Interviewer: This site on a tail fiber assembly protein mixes aromatic and aliphatic side chains with polar loops and exposed backbone. A binder has to cover the greasy parts without leaving the polar groups short of hydrogen bonds. Our starting point is a 90-residue minibinder.

Target sequence: MARYAYFDKQVKAVLGWIDTVAYGYTEDPTKAFPADQMLPITDDADWHANDGQQWYVVDGALTKTEPTQETPSSTT

Starting binder: GRKRLRAIIRNKDKTKRETFKATFLYVVEKYGEIVRKIRTVTINPLKTETVYVIIDGVKPGDVVYFPNNIVGKSGSADTEFTVAVENDNN

The predicted pose of the binder on its target:
């Protein structure tokens, strides 16, 4: 049984939550998604699927705080 | 028939109308390509809406992975949602 947060490489935003048991996957989903964009979720407190919040993965940890990237919106 | 992802999204806030961004991801295992489709929907308080995306190239028996992420625009939306694969037209 494994759960993951699949996140964007550049902006670090979680793009999708993966639960191999709940979704009935029979194969390792890390074969289908880039392994360096998959954060394993081993603590139930870190599982935030379906809460309506945007989460980010920074330094291997989940946060609600959008990381300070050098490229915020460029519009005035 | 075609297959589709269905997201049923409930705005659980009692008073606030909220716009949700639904990011649908899927992989048909035999093809391996990650496909991303985005839908937005504005939902009145305590109401439920359904949004769909079509999955191309899926046959009966194919394995589909579908991570999901649905985020309210206000950043603290009280939401509940489910995502499933279904037949679009049988």
């Amino acid at each position: 049984m494994a759960r993951y947060a699949y996140f964007d490489k550049q902006v670090k935003a979680v793009l999708g939550w993966i639960d191999t048991v709940a979704y009935g996957y029979t194969e390792d989903p890390t074969k289908a998604f880039p392994a360096d964009q998959m954060l394993p979720i081993t603590d139930d407190a870190d599982w935030h699927a379906n809460d309506g919040q945007q989460w980010y993965v920074v330094d291997g940890a989940l946060t609600k705080t959008e990381p300070t990237q050098e490229t915020p919106s460029s519009t005035t | 028939g075609r297959k589709r992802l269905r997201a049923i999204i409930r705005n659980k806030d009692k008073t606030k109308r909220e716009t949700f961004k639904a990011t649908f991801l899927y992989v048909v295992e035999k093809y391996g390509e990650i496909v991303r489709k985005i839908r937005t929907v504005t939902i009145n308080p305590l109401k439920t809406e359904t949004v769909y995306v079509i999955i191309d190239g899926v046959k009966p028996g194919d394995v589909v992975y579908f991570p999901n992420n649905i985020v309210g625009k206000s950043g603290s939306a009280d939401t509940e949602f489910t995502v499933a694969v279904e037949n679009d037209n049988n």

Designer: Every structure and binding outcome here is computed, and none is measured. Each design makes replacements in the incumbent, the best binder so far, and is judged against it.

Interviewer: Take F66→R, I70→Q and S76→Y. F66 makes a backbone hydrogen bond to target Y25, while I70 and S76 graze target G52 and Q53, respectively. Improvement or regression?

Designer: A large predicted regression. No reliable bound arrangement emerges, and this design alone cannot say which replacement is responsible.

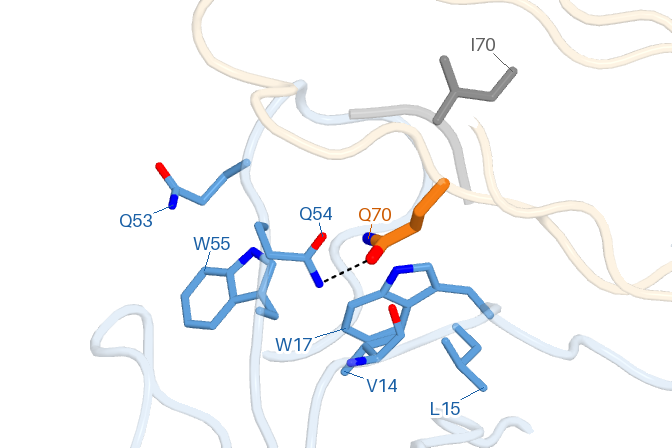
I70→Q near target V14, W17 and Q53, with the old side chain gray, the new one orange and target residues blue. In every panel, a dashed line is a polar contact in that particular model; the discussion ignores those that don't recur across predictions.

Interviewer: Weaker or stronger with only I70→T, at that glancing contact with target G52?

Designer: Much weaker, by prediction, with no convincing docking. So slight a contact doesn't explain it. Isoleucine may support the binder's own structure in a way that the smaller, more polar threonine cannot.

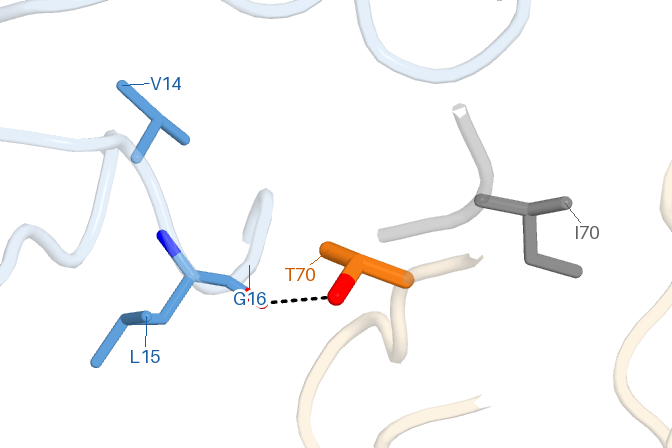
I70→T beside target V14, L15 and G16.

Interviewer: Suppose I can only afford designs that improve binding. E29 sits near the like-charged target E27, I34 leans on target F33, and N69 touches target W17 and hydrogen-bonds to the backbone of target V14. Does E29→F with I34→S and N69→T qualify?

Designer: It doesn't; predicted binding falls steeply, and the binder's placement becomes uncertain. Any relief from charge repulsion may be outweighed by shortening the other two side chains.

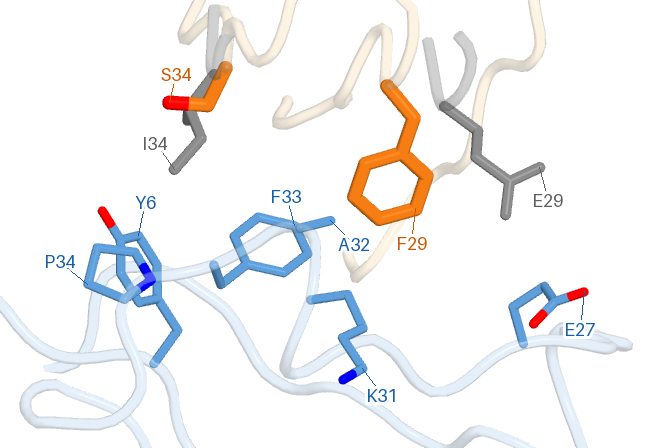
E29→F and I34→S, laid onto the incumbent's pose, near target E27 and F33.

Interviewer: Would I34→L, N69→L and I70→E raise or lower binding? The old residues make those same contacts with target F33, V14, W17 and G52.

Designer: Lower it sharply, the prediction says, again without a dependable complex. Leucine cannot supply N69's side-chain hydrogen bond, and position 70 turns polar again. Either could contribute.

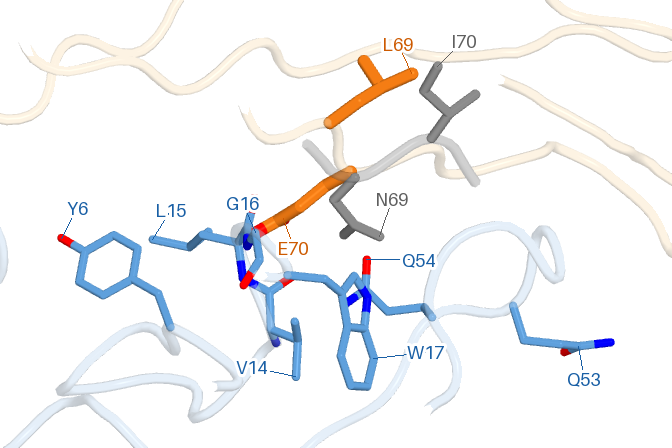
N69→L and I70→E, laid onto the incumbent's pose, near target V14, W17 and Q53.

Interviewer: V71 rests against target Q53 and Q54. Does the V71→Q design retain less affinity?

Designer: Yes, it is predicted to retain less, and its new contacts can't be trusted. Valine's branched, nonpolar side chain probably suits this strand better than a flexible amide.

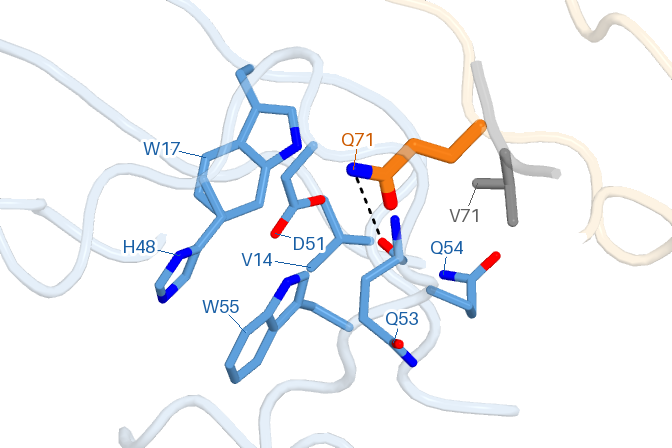
V71→Q near target W17, Q53 and Q54.

Interviewer: Do I34→L, G75→I and F81→R make the binder less effective? I34 meets target F33, while G75 and F81 only brush target Q53 and N50.

Designer: Yes, far less effective in the prediction, with no settled binding mode. Crowding a loop glycine's space or trading an aromatic ring for a charge could be costly. The starting binder remains the incumbent.

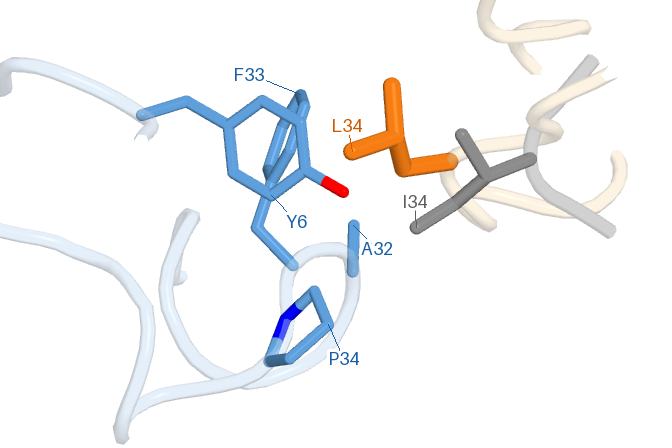
I34→L beside target Y6, F33 and P34.

Interviewer: N68 pairs its backbone with that of target W17 and hydrogen-bonds to target Y23. Is N68→I an improvement or a regression?

Designer: A predicted improvement, and it becomes the incumbent. I68 keeps the backbone pairing and lies against target Y23. Binder V83 now reaches that tyrosine too, while binder T79 leaves target G52. The ring seems better served here by a nonpolar neighbor than by an amide.

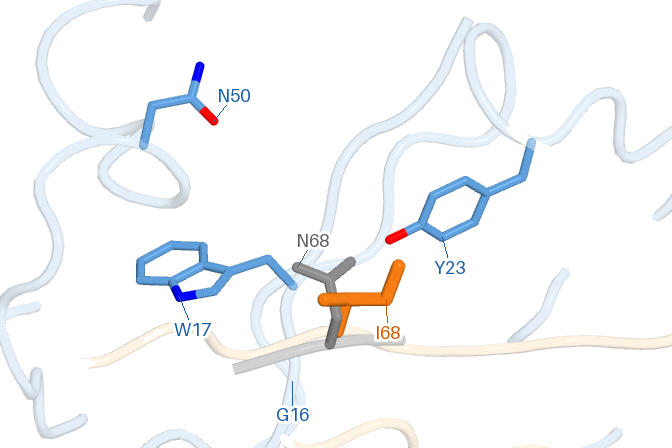
N68→I beside target W17 and Y23.

Interviewer: Weaker or stronger with P67→A, T79→L and F81→H? In the incumbent, P67 contacts target G16, I18 and F33, T79 touches target N50, and F81 lies on target Y23 and A49.

Designer: Much stronger, as modelled, so all three carry forward. A67 still covers target G16 and I18, and binder L25 picks up target F33. L79 adds backbone pairing with target N50, and H81 hydrogen-bonds to that residue while staying against target A49. Better anchoring of this target loop may explain the gain, as may removing a proline from within the strand, but neither is isolated.

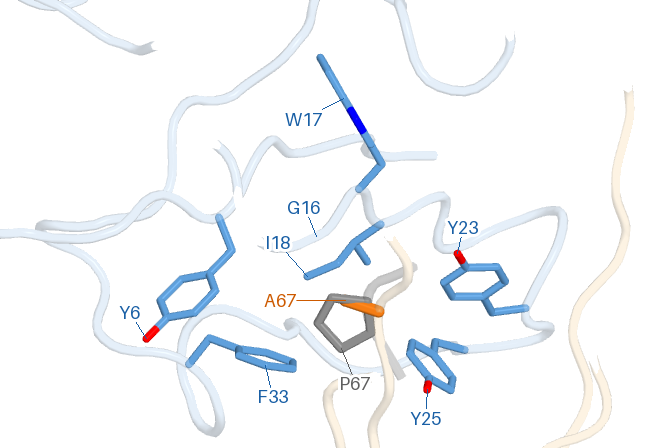
P67→A near target G16, I18 and F33.

Interviewer: Does F66→V with L79→Q and V83→F earn a place in my budget? F66 now lies against target Y23 and Y25, with its backbone bond to the latter. L79 pairs with target N50, and V83 touches target Y23.

Designer: It doesn't; predicted binding goes down. V66 loses target Y25, Q79 loses the backbone pairing, and F83 only skims target Y23. Binder A77 also gives up a backbone bond to target D51. The cost probably reflects loosening in several places.

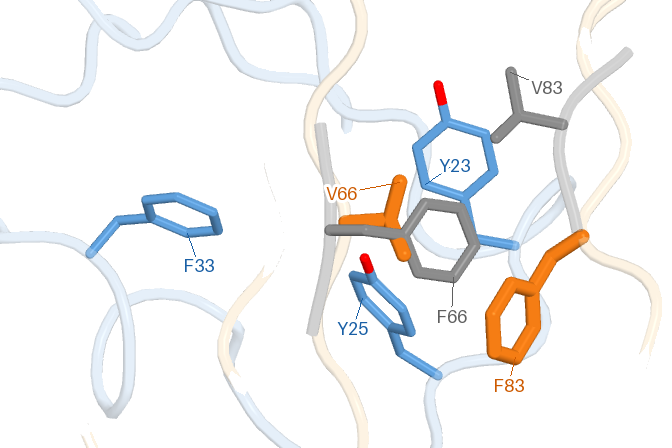
F66→V and V83→F near target Y23 and Y25.

Interviewer: I34 sits against target Y6 and F33, G75 grazes target G52 and Q53, and A77 has that bond to target D51. Would I34→R, G75→K and A77→P be expected to raise or lower binding?

Designer: Neither; it would likely stay about level, so the incumbent stands. R34 keeps both aromatic contacts, hydrogen-bonds to target Y6 and reaches target P34. K75 stays peripheral. P77, which has no backbone NH, loses its bond but touches target G52. Gains and losses may cancel.

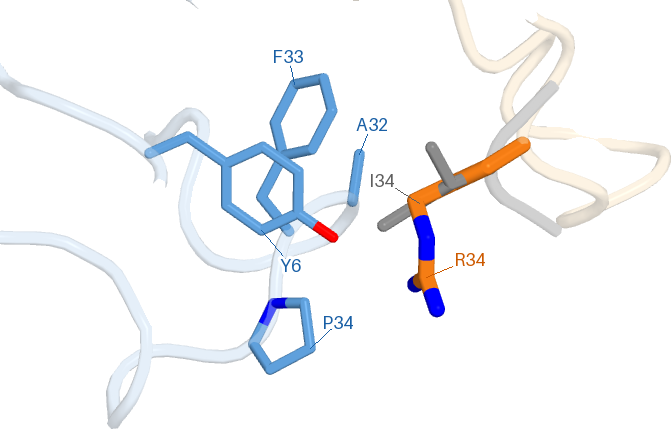
I34→R among target Y6, F33 and P34.

Interviewer: F66 spans target Y23 and Y25, and G72 pairs with the backbone of target G52. Does a design with F66→P and G72→A retain less affinity?

Designer: No, it is predicted to hold far more, and becomes the incumbent. P66 keeps both tyrosine contacts and the backbone bond. A72 keeps its pairing and now nestles against target G52, while binder H81 gains a hydrogen bond and packing with target Y23. Proline and alanine both restrict the backbone more than their predecessors, which may hold the strand ready to bind, though their shares can't be separated.

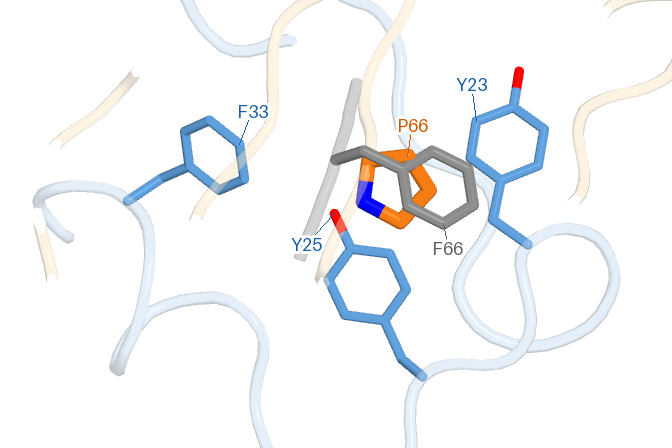
F66→P beside target Y23 and Y25.

Interviewer: Does A77→G, at the backbone bond to target D51, render the binder less effective?

Designer: No, about equally effective by prediction, and the incumbent stays. The bond survives, suggesting that the methyl group adds little.

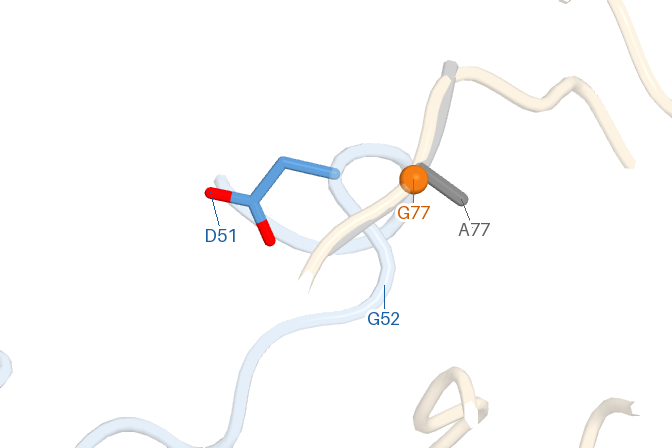
A77→G next to target D51 and G52.

Interviewer: Y65 contacts target Y25 and A32 and hydrogen-bonds to target T26. I68 meets target W17 and Y23. Are Y65→V and I68→A together an improvement or a regression?

Designer: A large regression in computed binding. V65 finds contacts with target P29 and F33 but loses the hydrogen bond. A68 keeps its backbone pairing but no longer reaches target Y23, and binder P66 loses its bond to target Y25. Uncovering target Y23 is a plausible cause, given N68→I, but Y65→V may share the blame.

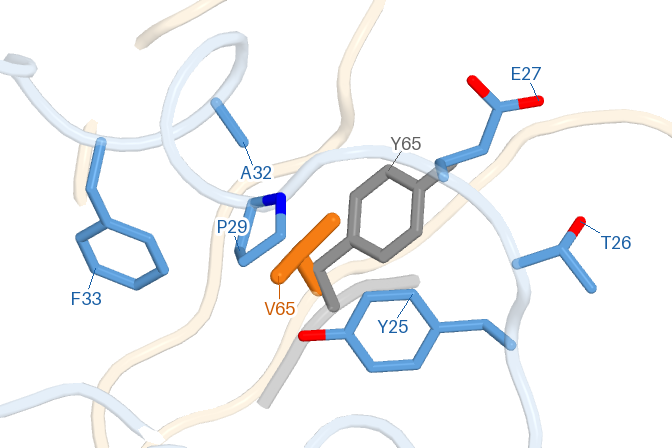
Y65→V near target Y25, T26 and A32.

Interviewer: Weaker or stronger with R17→K, V71→I and E80→S? R17 has no consistent partner on the target, V71 now only skirts target G52, Q53 and Q54, and E80 brushes target N50.

Designer: Neither, as predicted, so none is kept. I71 sits more closely against target Q53 and Q54, while K17 and S80 add nothing new. Isoleucine presumably preserves the branched, nonpolar character that glutamine lacks.

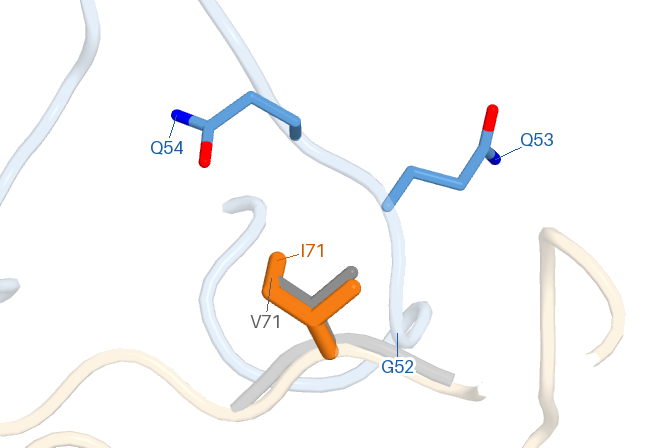
V71→I beside target G52, Q53 and Q54.

Interviewer: Does Y65→L with L79→A qualify for my budget? These replace the tyrosine at target Y25, T26 and A32 and the leucine at target N50.

Designer: It doesn't; predicted binding is flat, and the incumbent holds. L65 touches target Y25, E27 and A32 without the hydrogen bond to T26. A79 loses packing but keeps its backbone bond to target N50. Neither the tyrosine hydroxyl nor the leucine's bulk appears essential.

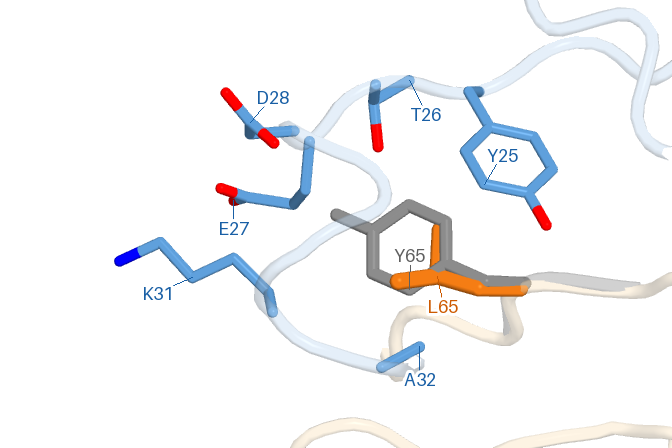
Y65→L near target Y25, E27 and A32.

Interviewer: Would P66→F, A72→G and L79→V raise or lower binding? P66 lies on target Y23 and Y25, A72 on target G52, and L79 on target N50.

Designer: Lower it greatly, according to the prediction. All three positions keep their backbone bonds, but G72 loses its packing, and binder I68 and H81 no longer press on target Y23. This undoes the favorable pair at 66 and 72 and fits the idea that a stiffer strand helps, although L79→V may contribute.

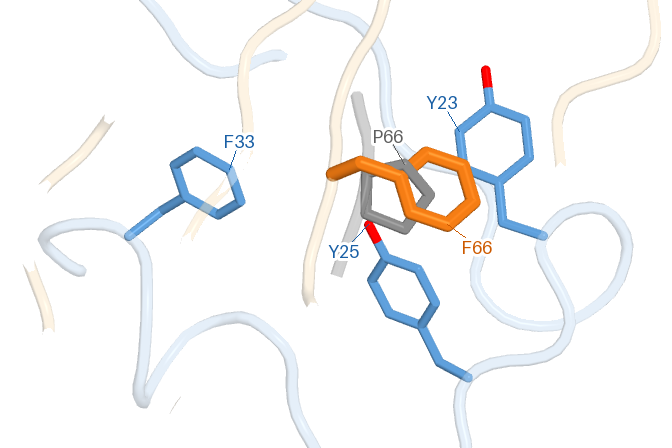
P66→F beside target Y23 and Y25.

Interviewer: With E80→S alone, at the faint contact with target N50, does the binder retain less affinity?

Designer: No, predicted affinity is about the same, and the incumbent stays. S80 is just as marginal to the interface, so the charge probably matters little.

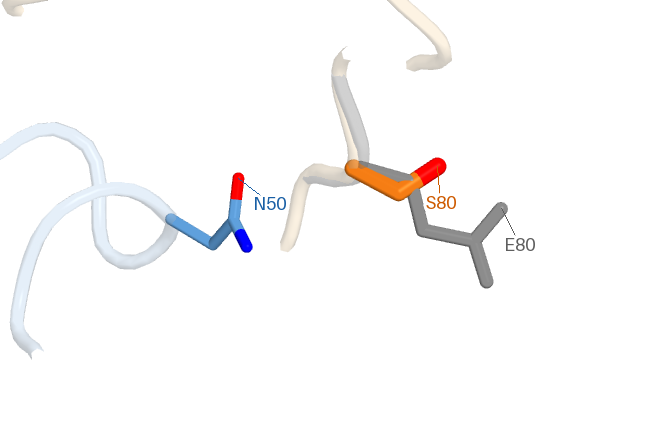
E80→S near target N50.

Interviewer: Which design is best overall?

Designer: The one carrying F66→P, P67→A, N68→I, G72→A, T79→L and F81→H. It is predicted to bind far better than the start, with a confidently modelled interface.

Its sequence is: GRKRLRAIIRNKDKTKRETFKATFLYVVEKYGEIVRKIRTVTINPLKTETVYVIIDGVKPGDVVYPAINIVAKSGSADLEHTVAVENDNN

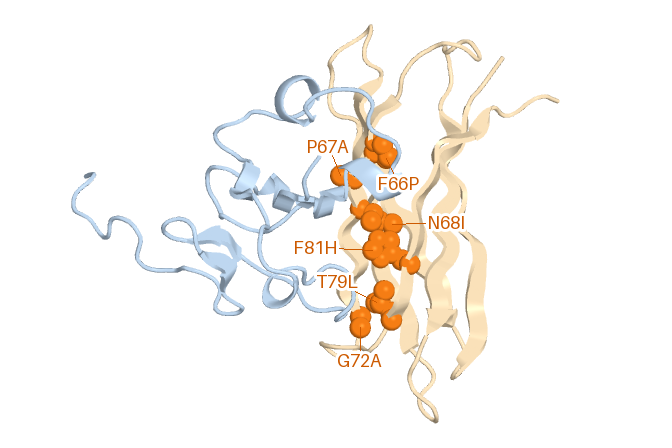
The whole final complex, with the target pale blue, the binder pale orange and side chains that differ from the start as orange spheres.

Interviewer: So what does this target want from a binder?

Designer: The predictions favor a frame of backbone hydrogen bonds, from binder positions 66, 68, 72, 77 and 79 to target Y25, W17, G52, D51 and N50, respectively. On that frame, they favor surrounding target Y23 with proline at 66, a sizable nonpolar residue at 68, a hydrogen-bonding histidine at 81 and valine at 83. Alanine suits 67 and 72, each of which faces a target glycine. Of the retained replacements, only N68→I shows a benefit on its own; the others come in groups.

Binder L25, V27 and I34 give nonpolar cover to the patch around target Y6 and F33, while binder N69 offers an amide to target V14, W17 and Q54. Binder positions 34, 65, 77, 79 and 80 accept some variation at little predicted cost.

The predictions argue against polar residues at binder position 70 and glutamine at 71. With less certainty, since those replacements come combined with others, they also disfavor shrinking 68, removing the amide at 69, and returning to phenylalanine at 66 with glycine at 72.